Mutating a nanobody against a phage protein from Romboutsia

The target is a phage protein from Romboutsia; the sequence shown may be a single domain of it.

Target sequence: MLEKLSQIRKDAYLEYLALSYRLRDDRNMFAEDKERLKKQAYKKYKDLEEEIDEIEFAIEMEELHNSRPVDVQI

The binder is a nanobody, numbered here sequentially along the chain. Starting sequence: QVQLVESGGGLVQAGGSLRLSCTASGYDGIPKYMAWYRQAPGKERELVAAIPKYGKPFYADSVKGRFTISRDNTKNTVSLQMDSLKPEDTAVYYCNANWEDPVTGRQSSFWGQGTQVTVSS

Structure prediction before any mutation:
């Protein structure tokens, strides 16, 4: 579950970077169209980041709260 | 180099208040979450409160309703408002900041040197 969520977030970020790279060299597109497309991809990434980061934080805090050493053996 | 600088510790009477502050510098981006831990002599370091980039903070049961964590992402600053302090809150308080690289997913965790909080009866 967590590995899949991390990959989804990473893929969205890489998609944004790849788009930004392609648009940097595009001489046939107006600047405002380039900016609109980049903002759209970045918003998709940020929306995923927000949702996924909240899930991961909740799980990590639950693990930290419950992972205190058990005073047992040895 | 990443640096976390804590401030606001000190000596206070039971029932009093303190506000801790910590600023993280030297890393690009906003931490995924920031946290306060504490360690009393002879005890293990324990999580006190944590605040994510998005969503609700987390509090240890022992401090709920008394402590409030907040963050300012424009300055990468986390604060801990500590009210109704008890002698049991006496500890060194450590600031913690956690980043994740959005390309690799690798996480980095950094710690401050700590600030002493002493609550006298």

The structures and the affinity outcomes below are all computed; no laboratory binding measurement stands behind any of them.

1. Incorporating phenylalanine in place of Lys53 will, by prediction, reduce affinity. Lys53 sits in CDR2, where it forms a salt bridge with the target's Glu49, although the target's Lys46, of like charge, is also close. The model does not place the phenylalanine reliably, so its new contacts are unknown. A likely reason for the drop is that an uncharged ring cannot replace the salt bridge to Glu49. The starting design stays as the template.

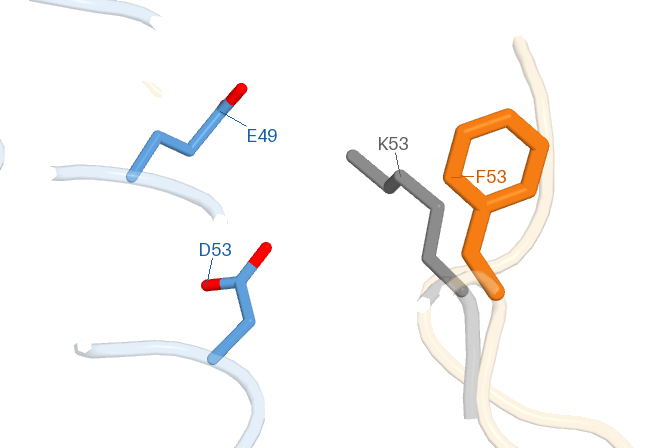
Phenylalanine in place of Lys53, with the old side chain in gray, the new one in orange and the target's Glu49 and Asp53 in blue. Here and below, any dashes link polar atoms that lie close in one sampled model; the discussion ignores those that don't recur across predictions.

2. Logged: a double mutant with threonine in place of Pro57 and arginine in place of Gln107. Predicted affinity for the target: improved. Pro57, in CDR2, has no lasting contact with the target, and neither does the threonine. Gln107, in CDR3, also has none, but Arg107 forms salt bridges with the target's Glu56 and Glu60. Elsewhere, the binder's Lys32 gains a salt bridge with Asp53, while Tyr33 loses its contact and hydrogen bond with Glu60, and Ala50 loses its contact with Met61. The new positive charge facing two acids probably helps, though the two mutations are not tested apart. This double mutant becomes the template.

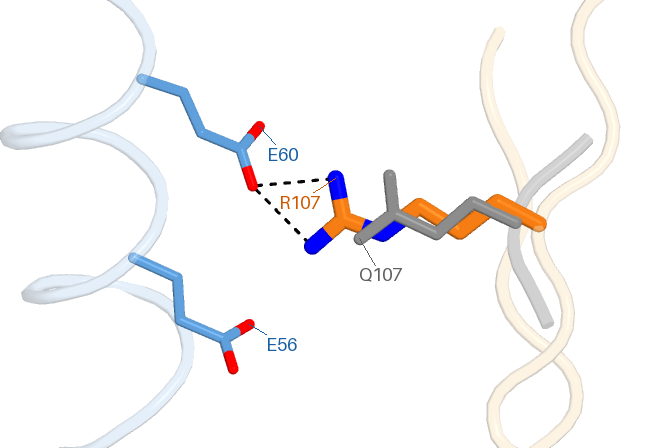
Arginine in place of Gln107, shown with the target's Glu56 and Glu60.

3. In terms of binding the target, asparagine in place of Lys56 presumably makes the binder on par with the template, as far as the prediction goes. Lys56 is a CDR2 residue that only grazes the target's Phe57, and the asparagine does the same. With so little contact before or after, a change in side chain probably has little to act on. The template is unchanged.

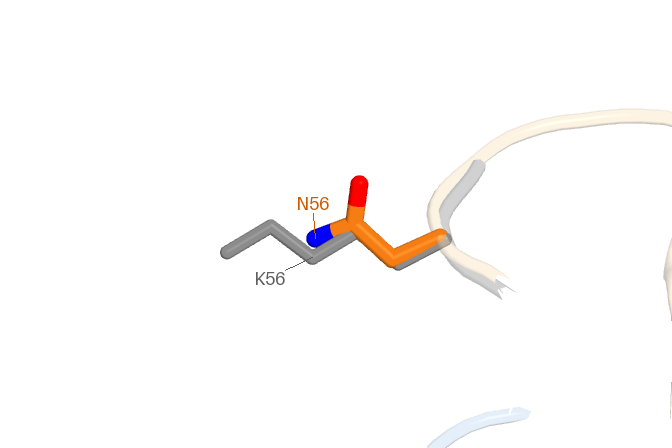
Asparagine in place of Lys56, with no target residue close enough to be drawn.

4. The mutation to serine in place of Phe58 spares the predicted affinity for the target. Phe58, in CDR2, rests against the target's Phe57 and Met61. The much smaller serine still touches both and adds a hydrogen bond to His65. That polar contact may offset the loss of the aromatic ring. The mutant is no better than the template, so Phe58 stays.

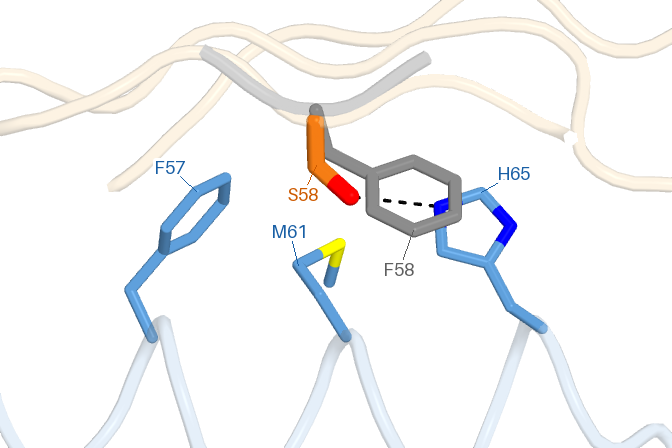
Serine in place of Phe58, shown with the target's Phe57, Met61 and His65.

5. In silico, the affinity of the variant with phenylalanine in place of Pro52 declines sharply relative to the template. Pro52 is a compact CDR2 residue lying against the target's Phe57. The model gives no trustworthy position for the new ring, so the contacts cannot show what goes wrong. One plausible reading is that the larger side chain does not fit in the space the proline occupies. The template keeps Pro52.

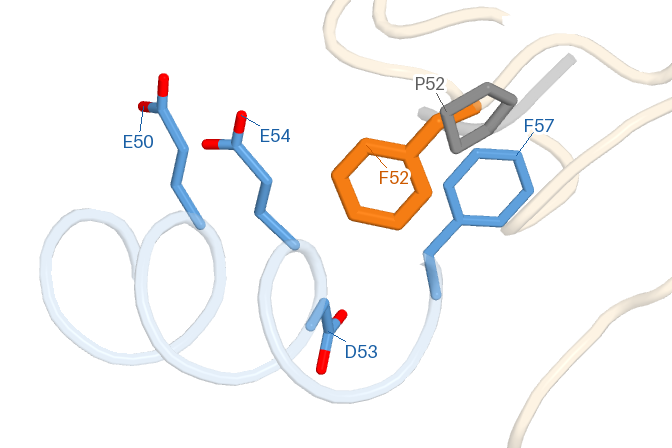
Phenylalanine in place of Pro52, shown with the target's Glu50, Asp53, Glu54 and Phe57.

6. Incorporating tyrosine in place of Lys32 together with proline in place of Gly55 will, by prediction, strongly reduce affinity. In the template, Lys32 of CDR1 forms salt bridges with the target's Asp53 and Glu56, despite having Arg9 nearby. Gly55 of CDR2 makes only slight contact with Glu54. Neither new residue is placed with confidence. Losing the positive charge at position 32 could well matter, since tyrosine cannot form those salt bridges, but the proline may share the blame. The template stands.

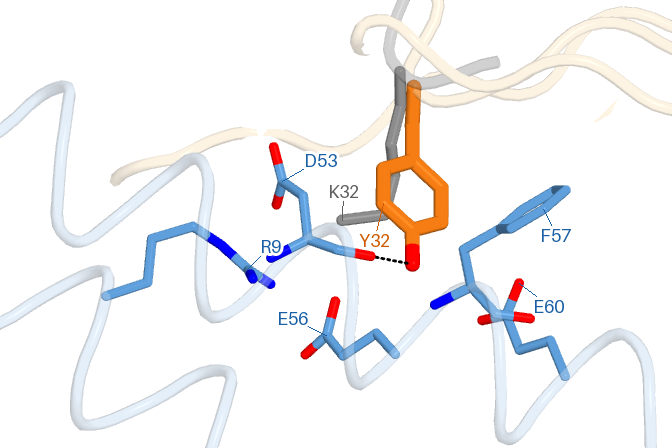
Tyrosine in place of Lys32, shown with the target's Arg9, Asp53, Glu56, Phe57 and Glu60.

7. Logged: a triple mutant with phenylalanine in place of Tyr33, lysine in place of Pro52 and tryptophan in place of Tyr54. Predicted affinity for the target: much worse. Tyr33, in CDR1, sits against the target's Phe57 and Met61, and Pro52 also meets Phe57. Tyr54, in CDR2, touches Glu49 and Glu50 and hydrogen-bonds to Lys46 and Glu49. None of the three replacements has a dependable modelled position, so the contacts do not explain the loss, and it cannot be pinned on any one of them. The template does not change.

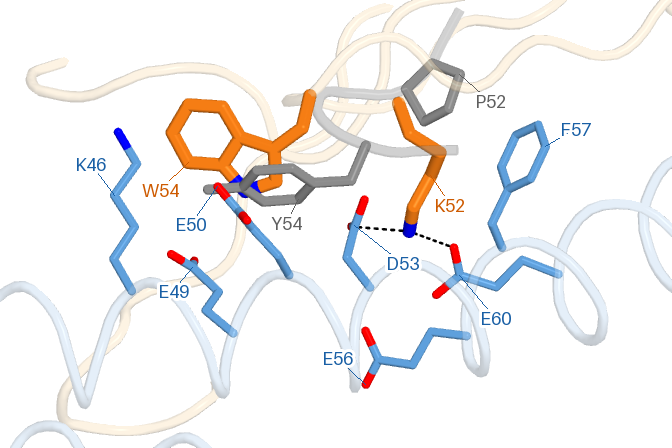
Tryptophan in place of Tyr54 and lysine in place of Pro52, shown with the target's Lys46, Glu49, Glu50, Asp53, Glu56, Phe57 and Glu60.

8. In terms of binding the target, valine in place of Pro52 combined with histidine in place of Arg107 presumably makes the binder far inferior to the template, according to the prediction. Pro52 lies against the target's Phe57, while Arg107 holds salt bridges with Glu56 and Glu60. The model is unsure where either new side chain goes. Histidine is a weaker source of positive charge than arginine, which may contribute, but the valine is not ruled out. Both original residues remain in the template.

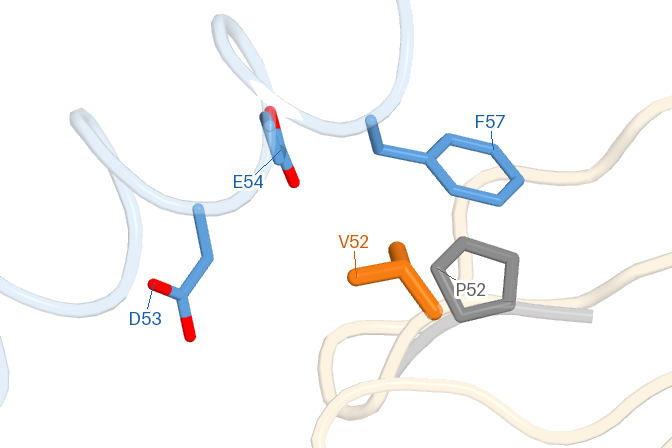
Valine in place of Pro52, shown with the target's Asp53, Glu54 and Phe57.

9. The mutation to leucine in place of Gly105 boosts the predicted affinity for the target. Gly105 is in CDR3 and, having no side chain, makes no lasting contact. Leu105 reaches the target's Ser6 and Lys10. The added contact probably comes from a greasy side chain covering surface that glycine leaves bare, perhaps including the carbon chain of the lysine. This is a single change, so the predicted gain belongs to it alone. The leucine mutant becomes the template.

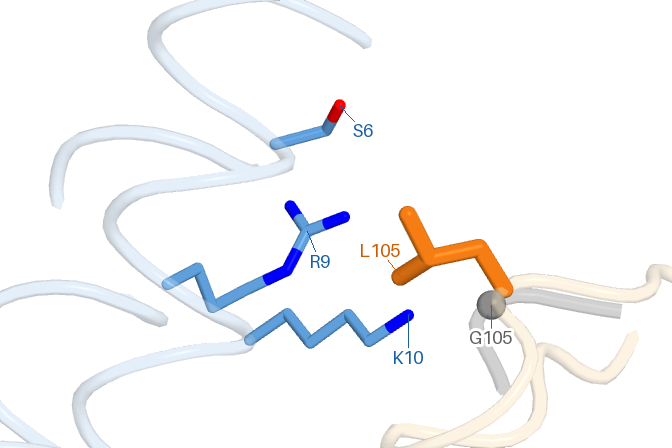
Leucine in place of Gly105, shown with the target's Ser6, Arg9 and Lys10.

10. In silico, the affinity of the variant with arginine in place of Tyr54 declines relative to the template. Tyr54 touches the target's Glu49 and Glu50 and hydrogen-bonds to Lys46 and Glu49. Arg54 forms a salt bridge with Glu50 and still touches it, but its contacts with Lys46 and Glu49 are gone. The one salt bridge apparently does not make up for the broader set of contacts the tyrosine had. Tyr54 stays in the template.

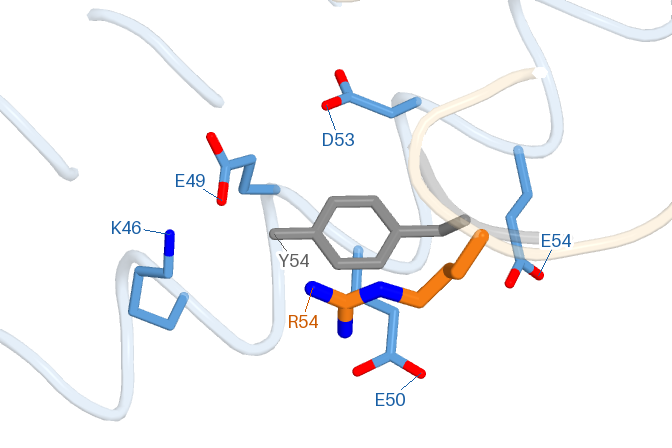
Arginine in place of Tyr54, shown with the target's Lys46, Glu49, Glu50, Asp53 and Glu54.

11. Incorporating tyrosine in place of Ala50 will, by prediction, strongly reduce affinity. Ala50 is a small CDR2 residue set against the target's Phe57. The tyrosine has no reliable modelled position, so its contacts are not known. Size is the likeliest culprit, since a bulky ring probably crowds a spot that suits a methyl group. The template keeps its alanine.

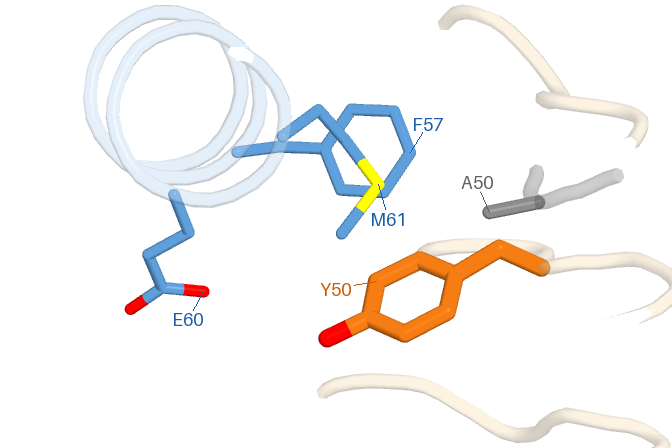
Tyrosine in place of Ala50, shown with the target's Phe57, Glu60 and Met61.

12. Logged: a triple mutant with proline in place of Ile30, asparagine in place of Lys56 and serine in place of Phe58. Predicted affinity for the target: maintained. Ile30, in CDR1, has no lasting contact, and nor does the proline. Lys56 brushes the target's Glu54 and Phe57, while the asparagine brushes only Phe57. Phe58 touches Phe57, Met61 and His65; the serine keeps the first two and hydrogen-bonds to His65. As before, that hydrogen bond may compensate for the lost ring. The template carries on unaltered.

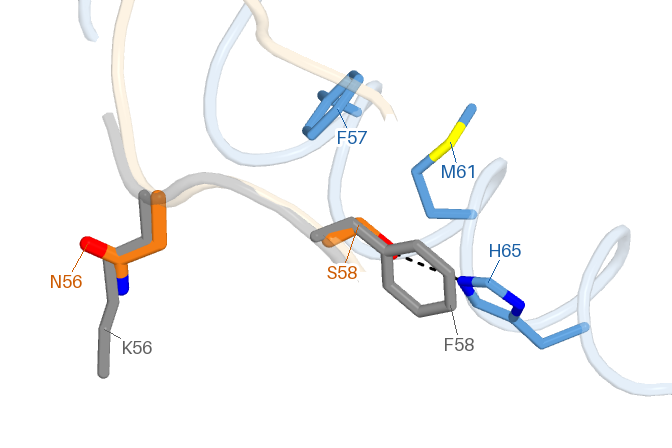
Serine in place of Phe58 and asparagine in place of Lys56, shown with the target's Phe57, Met61 and His65.

13. In terms of binding the target, arginine in place of Lys32, asparagine in place of Tyr54 and leucine in place of Pro102 presumably make the binder far inferior to the template, by prediction. Lys32 pairs with the target's Asp53 and Glu56; Arg32 pairs with Glu60 instead. Tyr54 gives up its contacts with Lys46 and Glu49, and Asn54 touches Glu50 and hydrogen-bonds to Asp53. At position 102, in CDR3, proline and leucine both meet Tyr13. Nearby, Val103 loses Tyr13 and Leu14, Arg107 gains a hydrogen bond to Ser6 but comes close to Arg9, and Lys53 is no longer near Lys46. The lost contacts probably outweigh the new ones, but no single mutation can be blamed. The template is kept.

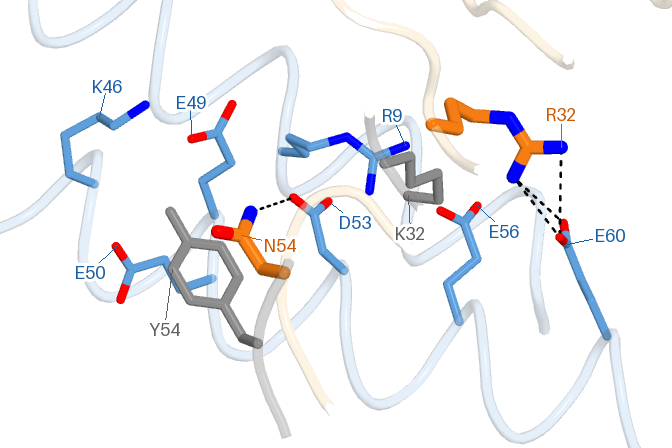
Asparagine in place of Tyr54 and arginine in place of Lys32, shown with the target's Arg9, Lys46, Glu49, Glu50, Asp53, Glu56 and Glu60.

14. The combined mutation to asparagine in place of Pro52, phenylalanine in place of Tyr54 and asparagine in place of Lys56 boosts the predicted affinity for the target. Asn52 still meets the target's Phe57, as the proline does. Phe54 gives up the hydrogen bonds to Lys46 and Glu49 but touches Glu49, Glu50 and Asp53. Asn56 now sits firmly against Glu54 and Phe57, where the lysine only skims them, and Phe58 gains contact with Glu62. The wider contact may explain the gain. Asparagine at 56 has no predicted effect alone in mutant 3, so the benefit may lie with the other two or with the combination. This triple mutant becomes the template.

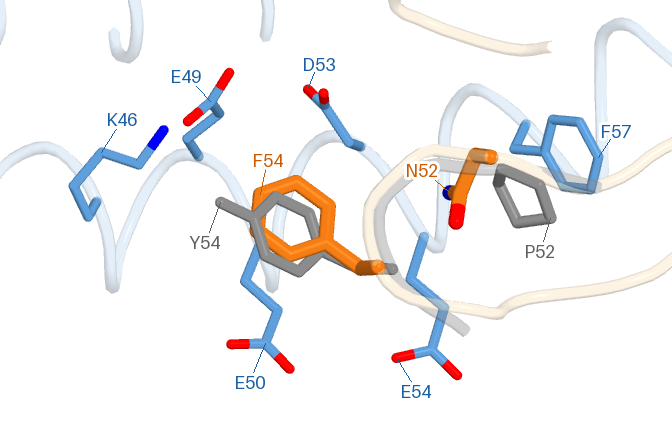
Phenylalanine in place of Tyr54 and asparagine in place of Pro52, shown with the target's Lys46, Glu49, Glu50, Asp53, Glu54 and Phe57.

15. In silico, the affinity of the variant with aspartate in place of Phe54 and serine in place of Thr57 declines relative to the template. Phe54 touches the target's Glu49, Glu50 and Asp53. Asp54 touches only Glu50 and lies near both Glu50 and Asp53, which carry the same negative charge. Residue 57 skims Phe57 either way. Lys53 gains a salt bridge with Asp53, while Arg107 comes close to Arg9. Repulsion between acids at position 54 is the likely problem, although the serine is not tested separately. The template keeps Phe54 and Thr57.

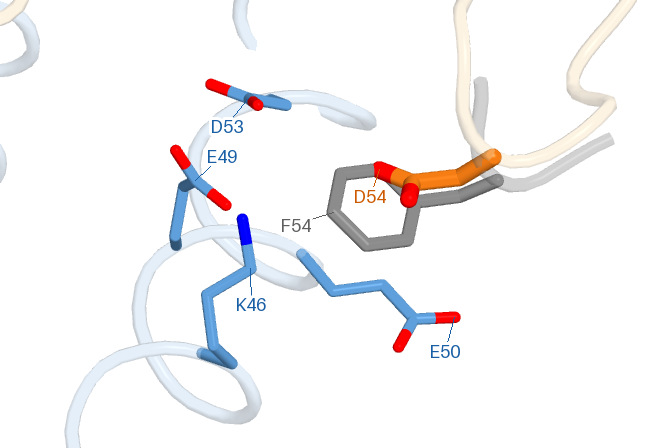
Aspartate in place of Phe54, shown with the target's Lys46, Glu49, Glu50 and Asp53.

16. Incorporating leucine in place of Thr57 will, by prediction, not alter affinity. Thr57 makes only light contact with the target's Phe57, and the leucine does no more. The extra greasy bulk probably finds little target surface to cover here. The template remains the triple mutant from paragraph 14.

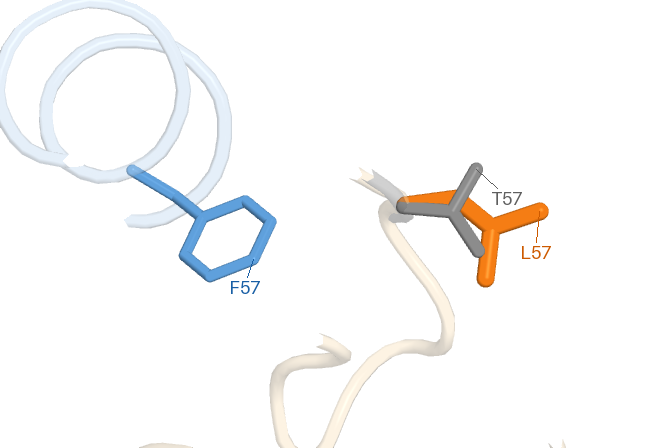
Leucine in place of Thr57, shown with the target's Phe57.

That template is the best design overall, and its predicted affinity is far better than that of the starting nanobody. It carries Asn52, Phe54, Asn56, Thr57, Leu105 and Arg107. Its sequence: QVQLVESGGGLVQAGGSLRLSCTASGYDGIPKYMAWYRQAPGKERELVAAINKFGNTFYADSVKGRFTISRDNTKNTVSLQMDSLKPEDTAVYYCNANWEDPVTLRRSSFWGQGTQVTVSS

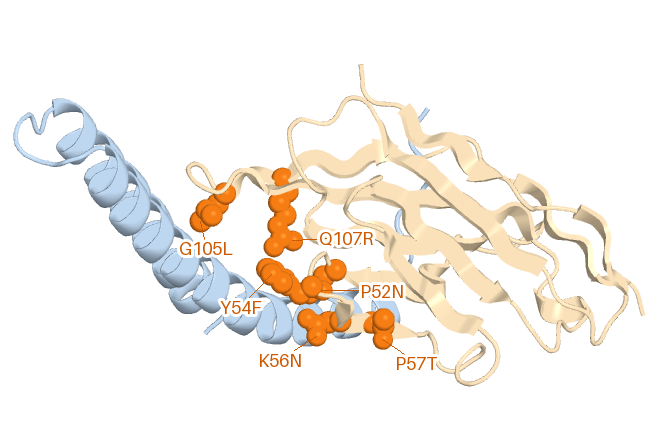
The whole complex, with the target in pale blue, the binder in pale orange and the side chains that differ from the starting design as orange spheres.

What does this target want from a binder? Its helices present a cluster of acids, and the predictions favor meeting them with positive charge: Lys53 against Glu49, Lys32 against Asp53 and Glu56, and Arg107 against Glu56 and Glu60. The evidence is cleanest for Lys53, which is tested alone. Arginine is not a proven substitute for lysine at 32, since it appears only in a failing combination. Glu100 in CDR3 plays the opposite role, pairing with the target's Arg9.

Position 54 lies among acids yet seems to prefer a ring of moderate size. Tyrosine and phenylalanine both serve, whereas arginine alone is predicted to be worse, and aspartate, asparagine and tryptophan appear only in combinations that lose.

Around the target's Phe57 and Met61, the predictions favor keeping Ala50 small and Tyr33 in place. Position 52 accepts proline or, in company, asparagine; phenylalanine there is costly, and lysine and valine come only in losing combinations. Position 58 tolerates phenylalanine or serine, and position 56 lysine or asparagine. Position 57 matters little.

In CDR3, Pro102 and Val103 cover Tyr13, and a greasy side chain at 105 is favored over glycine for reaching Ser6 and Lys10. Above all, the predictions advise against bulk at 50 and 52, negative charge at 54 and the loss of positive charge at 53.